Interviewer: The target is 6-carboxy-5,6,7,8-tetrahydropterin synthase from Vampirovibrio, and the site is a mostly helical surface rich in acidic residues.

The target sequence is: MIKTDIMFEVMVEKHFASAHHLLNYKGKCENPHGHNYVVQVWAKGETLDKANIAYDFSNLKDALKVVVDDLDHCDLNEHRDFKGESPSAEFIARYIYQQIKPDVPGLFKTVVYETPTQCAVYYE

The starting design, a 91-residue minibinder, is: NQKEEDEQHLKRLKRRLELRIEFIEKKIRKIKKNGEGKDSQNFILLKAFLKSLIRDFKEYKKLEKKLGTDDKEMTKKTKKAIKKAKKVISQ

Predicted starting complex, target first:
């Protein structure tokens, strides 16, 4: 119930840009419309190691990079895992969480900003 | 077009494999350099990354079979990383 160790939370963030293409029946692509997302992922550490580190930021950054590189400069409507789904901030936040969680057992929260002032949060 | 979608997915999977291999090798180097035991964060994360690599590798090979391709260099590199990680974990 009450732990004797201090609980720490750490966060890293990355950006990605999505593109949307509209293709009309005349075979022309309309100009893509980009959204710049900011993604934060949060992990818990319960203790400090010899270097006073609770959770190595590079580990969290590495895990996030795997997912972000997959989404960056991608038309999310055409991404296999988004097919048939509206790519809302909520859906993106849950998706990123689910993709990263197997790599980061301490992950507890993902935050996706669709604009600088509007975000969705997914946690379990 | 289904073939085009599958080819794009294969490119993404290949990129995922490359990143996971890089991160696994980095973790192995840190574990060995620091003499880290099975309770360390790097060791715990190595296990997690290995599970993900194996899962993605299976999907990658399944898609290669569907498309009729065989990137032997990528396959060899991935199998080597899996073997090395399993050896570290079992010690």
């Amino acid at each position: 119930m009450i732990k004797t160790d201090i609980m720490f939370e750490v966060m890293v963030e990355k950006h990605f840009a999505s593109a949307h293409h509209l293709l009309n029946y005349k075979g022309k692509c309309e100009n893509p419309h980009g959204h710049n997302y900011v993604v934060q992922v949060w992990a818990k550490g319960e203790t400090l190691d010899k270097a006073n580190i609770a959770y190595d930021f590079s580990n969290l950054k590495d895990a996030l990079k795997v997912v972000v590189d997959d989404l960056d400069h991608c038309d999310l409507n055409e991404h296999r895992d988004f097919k048939g789904e509206s790519p809302s901030a909520e859906f993106i936040a849950r998706y990123i969480y689910q993709q990263i969680k197997p790599d980061v057992p301490g992950l507890f929260k993902t935050v996706v900003y669709e604009t600088p002032t509007q975000c969705a949060v997914y946690y379990e | 077009n289904q073939k085009e979608e599958d080819e794009q997915h294969l490119k993404r999977l290949k990129r995922r494999l490359e990143l996971r291999i890089e991160f696994i090798e980095k973790k192995i180097r840190k574990i060995k350099k620091n003499g880290e035991g099975k309770d360390s964060q790097n060791f715990i994360l190595l296990k997690a990354f290995l599970k993900s690599l194996i899962r993605d590798f299976k999907e990658y090979k399944k898609l290669e079979k569907k498309l009729g391709t065989d990137d032997k260099e990528m396959t060899k590199k991935t199998k080597k990383a899996i073997k090395k990680a399993k050896k570290v974990i079992s010690q």

How do they meet?

Designer: All structures and binding outcomes here are predictions, with no measurements behind them. The binder's first helix lays L19 and F23 against target V66, while its basic residues pair with target D56, D62, D69, D70 and D103. Its second helix reaches target Y55, N59 and D103.

Interviewer: We begin with N42D+E59D in the second helix. Binder N42 grazes target N59, and binder E59 forms a salt bridge with target R80. What happens to binding?

Designer: It probably stays level, so the starting design remains the current lead. Binder D42 hydrogen-bonds to target N59 but sits near the like-charged target D56, and the shorter D59 loses the bridge. Gains and losses may cancel.

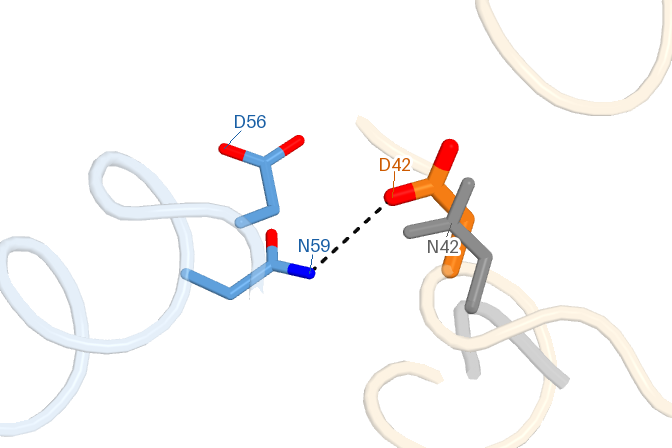
N42D beside target D56 and N59, with the old side chain gray, the new one orange and target residues blue. Throughout, dashed lines are the polar contacts of just the one model drawn; the text follows the consensus of the predictions, so the two can differ.

Interviewer: S52W replaces a second-helix serine that hydrogen-bonds to target D103. Does it gain or lose affinity?

Designer: It is predicted to lose a great deal. No reliable bound arrangement emerges, so contacts cannot explain why, though tryptophan may be too large here.

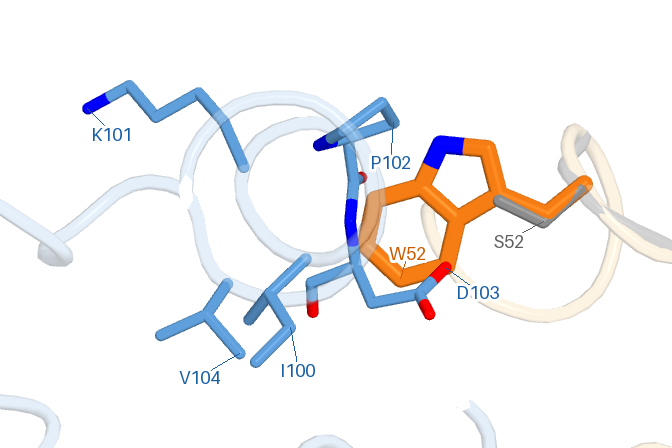
S52W, overlaid on the earlier design's pose, with target I100 through V104.

Interviewer: In the first helix, H9 rests on and hydrogen-bonds to target R80, while R16 touches target V66 and hydrogen-bonds to Q99. Does H9Y+R16K outperform the current lead?

Designer: Yes, in the prediction, and both replacements carry forward. Y9 still lies against target R80, and K16 forms a salt bridge with target D70. That pairing plausibly suits the acidic surface, but neither replacement can be credited alone.

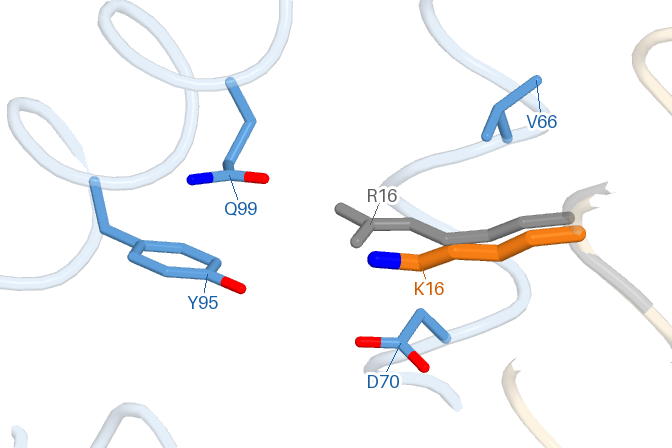
R16K with target V66, D70, Y95 and Q99.

Interviewer: K33E reverses a first-helix charge with no lasting target contact. What is the predicted consequence?

Designer: None. E33 also stays clear of the target, which may be why, and K33 remains.

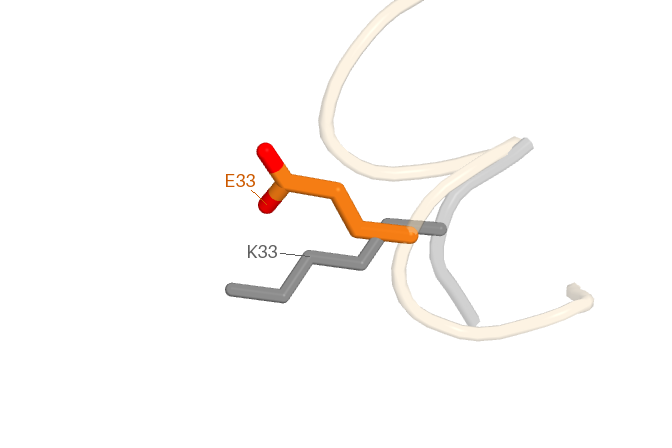
K33E, with no target residue near enough to draw.

Interviewer: First-helix K27 hydrogen-bonds to target N59. What happens with K27Y?

Designer: Binding probably holds level, and the current lead stands. Y27 bonds to target D62 instead, and binder K26 takes over from K30 in bonding to target S58. It looks like an even trade.

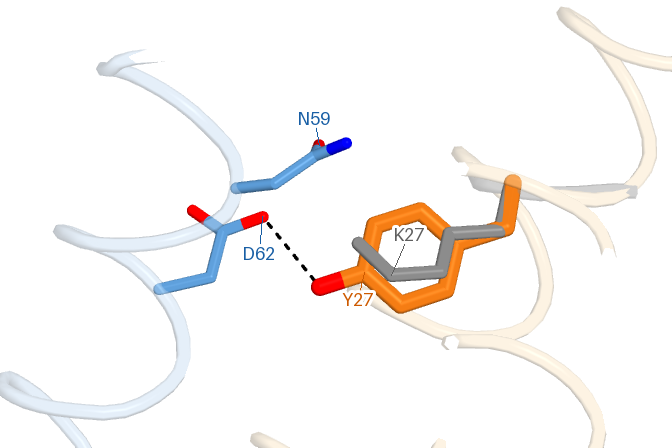
K27Y with target N59 and D62.

Interviewer: E5D shortens a residue in the binder's N-terminal loop that forms a salt bridge with target K83. Is affinity gained or lost?

Designer: Predicted affinity rises, making this the current lead. The bridge goes, but D5's backbone hydrogen-bonds to target R80, and binder E4 gains hydrogen bonds with target E78 and R80. The shorter side chain may let the loop settle against the target.

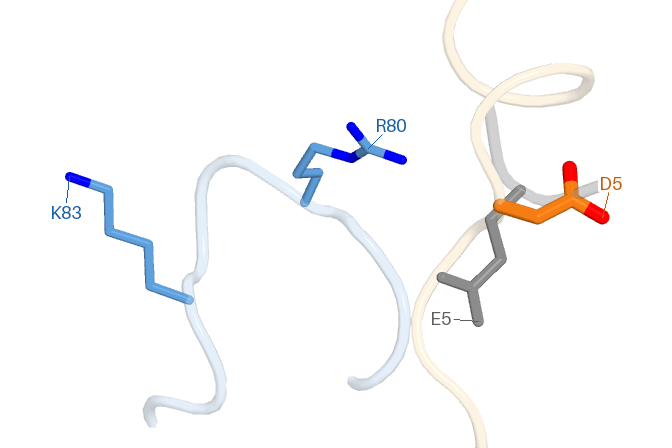
E5D with target R80 and K83.

Interviewer: Y60F removes a hydroxyl from a second-helix residue with no stable target contact. Does it beat the current lead?

Designer: No, predicted performance is on par, so Y60 stays. F60 likewise makes no contact. A salt bridge appears between binder K30 and target D56, without evident benefit.

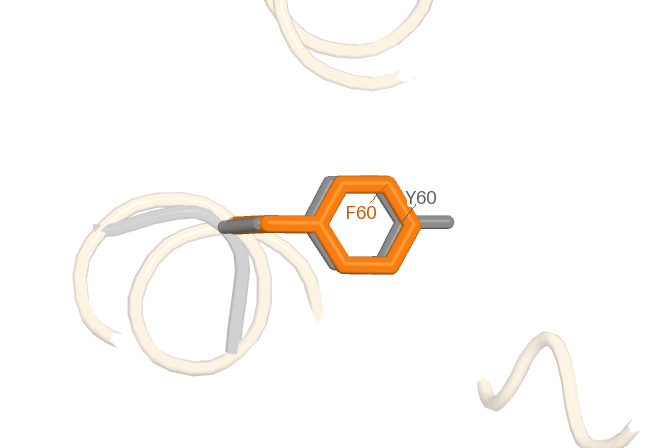
Y60F, with no target residue within drawing range.

Interviewer: Second-helix Q41 lies against target Y55 and D56, hydrogen-bonding to the latter's backbone and to target N59. A verdict on the expected effect of Q41D?

Designer: Decline. D41 loses those contacts, and binder K16, N42 and F49 also lose interactions. Aspartate is probably too short, and its charge is ill suited beside target D56.

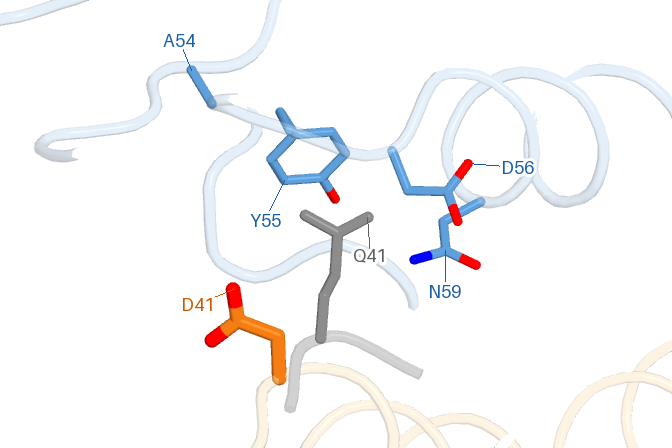
Q41D with target A54, Y55, D56 and N59.

Interviewer: The next step is N1L+E4L in the N-terminal loop. N1 brushes target N77 and E78. E4 bonds backbone to backbone with target E78, and rests on and hydrogen-bonds with target R80. What happens to binding?

Designer: It probably deteriorates sharply. Neither leucine holds the target, and binder D5 swaps its backbone bond to target R80 for a salt bridge. The loop seems to lose its seating, though the two effects are not separated.

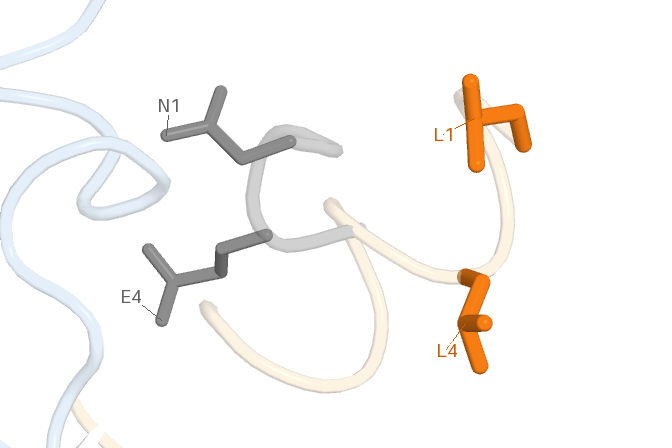
N1L+E4L, with the old binder overlaid on the new pose and no target residue in range.

Interviewer: In the first helix, D6 forms a salt bridge with target R80, and Y9 leans on that arginine. Does D6Y+Y9R gain or lose affinity?

Designer: It is predicted to lose heavily. Y6 makes no lasting contact, R9 puts a positive charge against target R80, and binder E4 loses its hydrogen bonds. Exchanging attraction for repulsion is a likely cause.

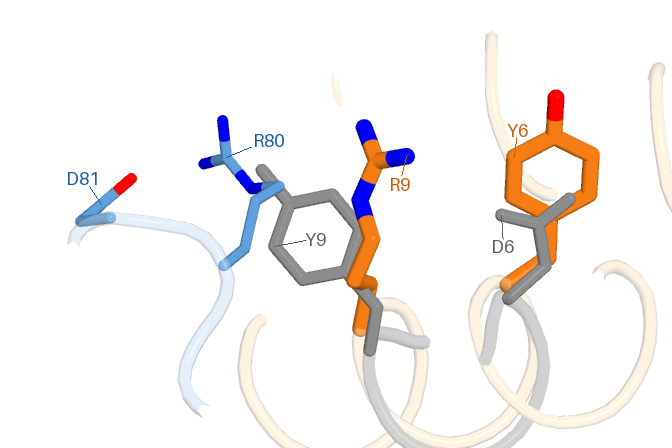
D6Y+Y9R with target R80 and D81.

Interviewer: E4I+K30I changes the loop residue holding target E78 and R80, and a first-helix lysine that hydrogen-bonds to target S58. Does it outperform the current lead?

Designer: No, it is expected to underperform by far. Neither isoleucine engages the target, and binder D5 loses its backbone bond. Removing polar contacts at both ends of the interface may be responsible.

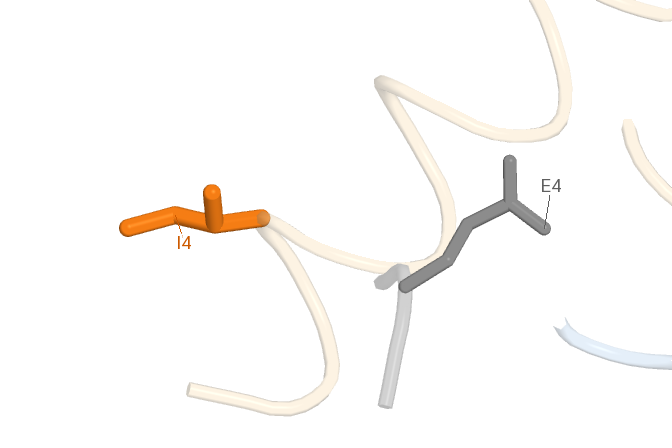
E4I, with the old binder overlaid on the new pose and no target residue close enough to show.

Interviewer: E4F alone replaces that partner of target E78 and R80. The predicted consequence?

Designer: Decline. F4 finds no steady partner, binder D5 loses its backbone bond, and binder R12 no longer presses on target D70. This isolates position 4, and suggests that even backbone contacts depend on the side chain.

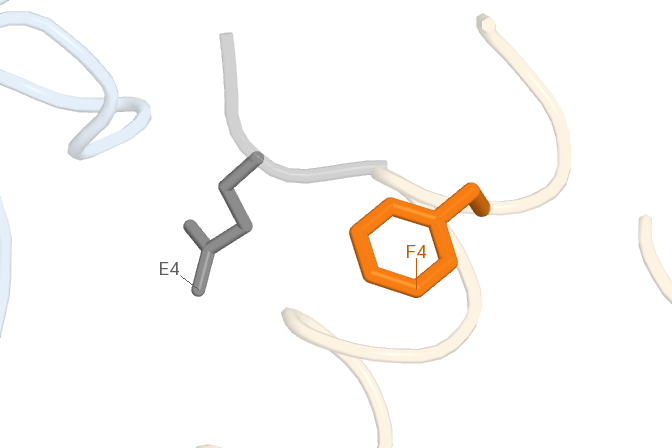
E4F, with the old binder superposed on the new pose and no target residue in range.

Interviewer: E4D+F23M shortens the same loop residue and replaces a first-helix ring lying across target D62, K65 and V66. What happens to binding?

Designer: It probably deteriorates greatly. D4 lets go of the target, M23 keeps only target D62 and V66, and binder K16 loses its salt bridge. Negative charge alone seems insufficient at position 4, although methionine may share the blame.

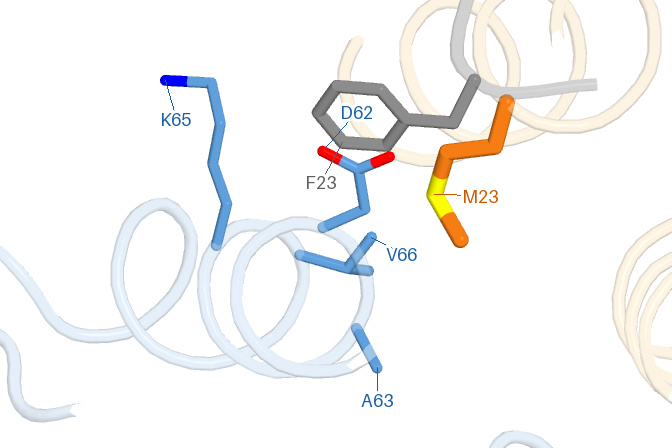
F23M with target D62, A63, K65 and V66.

Interviewer: In the second helix, I44 has no persistent target contact and L45 touches target N59. Does I44Q+L45F gain or lose affinity?

Designer: It gains predicted affinity and becomes the current lead. Q44 stays off the target, F45 rests on target N59, and binder K30 pairs with target D56. The ring may fill the space better, but the polar Q44 could contribute too.

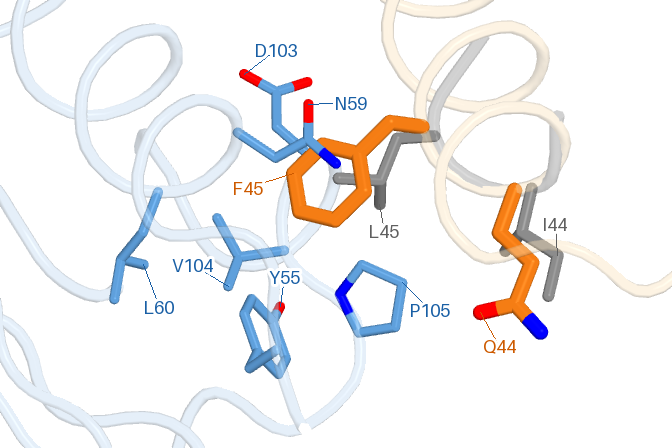
I44Q+L45F with target Y55, N59, L60, D103, V104 and P105.

Interviewer: T69V alters a binder loop residue with no steady hold on the target. Does it outperform the current lead?

Designer: No, it is modelled as on par, and T69 stays. Valine makes no contact either, which probably explains the indifference.

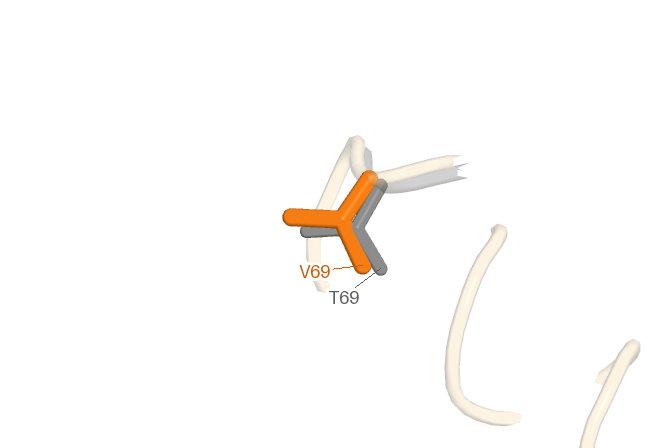
T69V, with no target residue near enough to show.

Interviewer: Binder E4 holds target E78 and R80, while binder Q41 engages target Y55, D56 and N59. A verdict on the predicted effect of E4N+Q41L?

Designer: Decline. N4 disengages, and L41 keeps only its contact with target Y55. Leucine's side chain cannot hydrogen-bond, so losses at either position may matter.

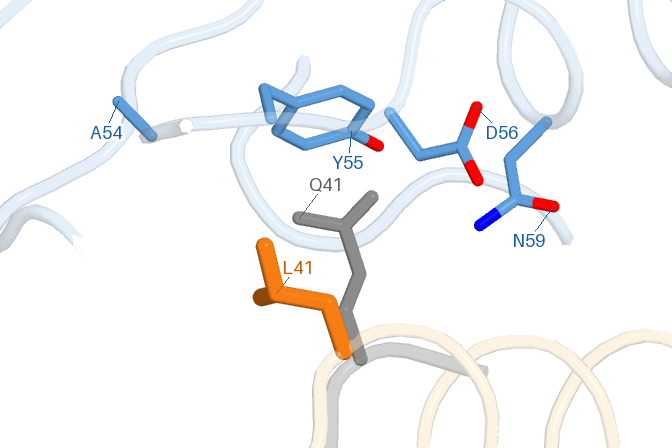
Q41L with target A54, Y55, D56 and N59.

Interviewer: E4D+S52V changes that same loop glutamate and the serine bonded to target D103. What happens to binding?

Designer: It probably falls steeply. D4 again loses its contacts, while V52 touches target P102 and gives up the hydrogen bond. Both designs with D4 fare poorly, hinting that glutamate's reach matters, though neither isolates it.

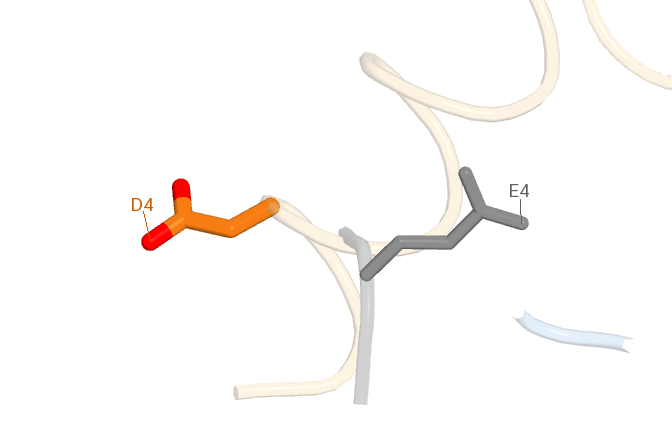
E4D, with the old binder overlaid on the new pose and no target residue within drawing range.

Interviewer: D56Y replaces the binder's own D56, a second-helix residue without stable target contact. Is affinity gained or lost?

Designer: A large loss is predicted. Y56 hydrogen-bonds to target Q99, but binder E4 loses its bonds to target E78 and R80. The bulky ring may shift the binder enough to unseat the loop.

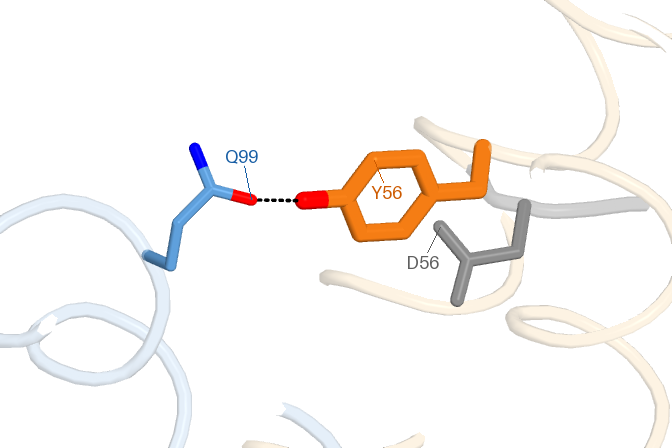
Binder D56Y with target Q99.

Interviewer: Binder K27 and S52 hydrogen-bond to target N59 and D103, respectively. Does K27N+S52H outperform the current lead?

Designer: No, predicted binding is on par, so neither is kept. Both new residues preserve those bonds, and H52 also leans on target D103. Binder Q41 gains hydrogen bonds while K30 loses its salt bridge. Position 52 apparently accepts a modest polar ring.

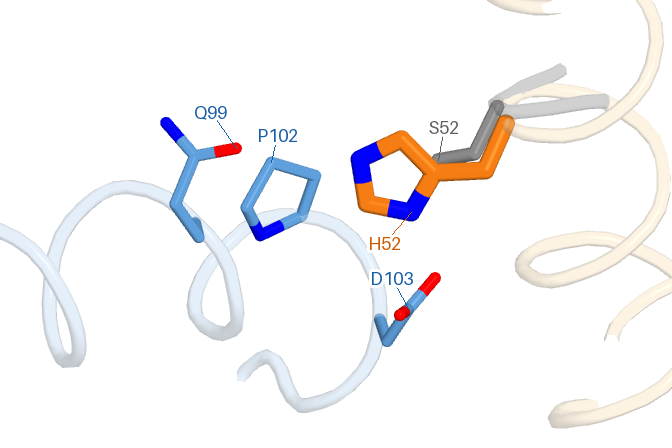
S52H with target Q99, P102 and D103.

Interviewer: Which design is best overall?

Designer: The one carrying E5D+H9Y+R16K+I44Q+L45F. It is predicted to bind far better than the start, with a confidently modelled interface.

Its sequence is: NQKEDDEQYLKRLKRKLELRIEFIEKKIRKIKKNGEGKDSQNFQFLKAFLKSLIRDFKEYKKLEKKLGTDDKEMTKKTKKAIKKAKKVISQ

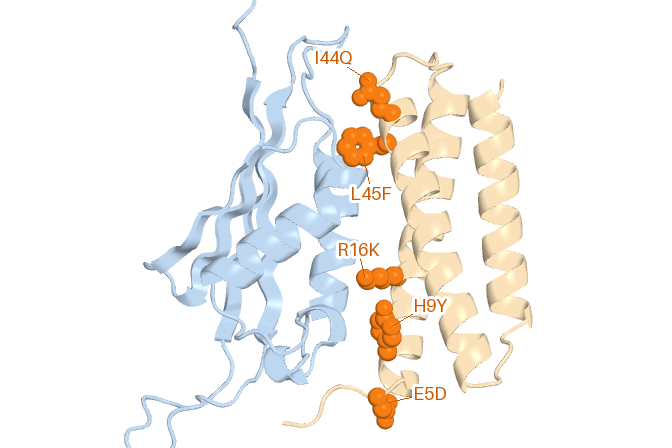
The final complex, with the target pale blue, the binder pale orange and side chains that differ from the start as orange spheres.

Interviewer: What does this target want from a binder?

Designer: The predictions favor a basic helix face along the target's aspartates: binder R12 and K16 with target D70, R15 with D69, R20 with D103, K26 with D62, and K30 with D56. Amid those charges, the binder's hydrophobic L19 and F23 cover target V66. Much of this rests on modelled contacts rather than individual replacements.

On the second helix, they favor glutamine at 41 for its hydrogen bonds, F45 together with Q44, and a modestly sized hydrogen-bond donor at 52 facing target D103. Around target R80 the charge preference reverses, favoring the binder's acidic E4, D5 and D6, with aromatic Y9 alongside.

They argue against replacing binder E4, since every variant doing so has weaker predicted binding. They also disfavor aspartate at 41, tryptophan at 52, tyrosine at 56, and trading the binder's negative charge near target R80 for a positive one.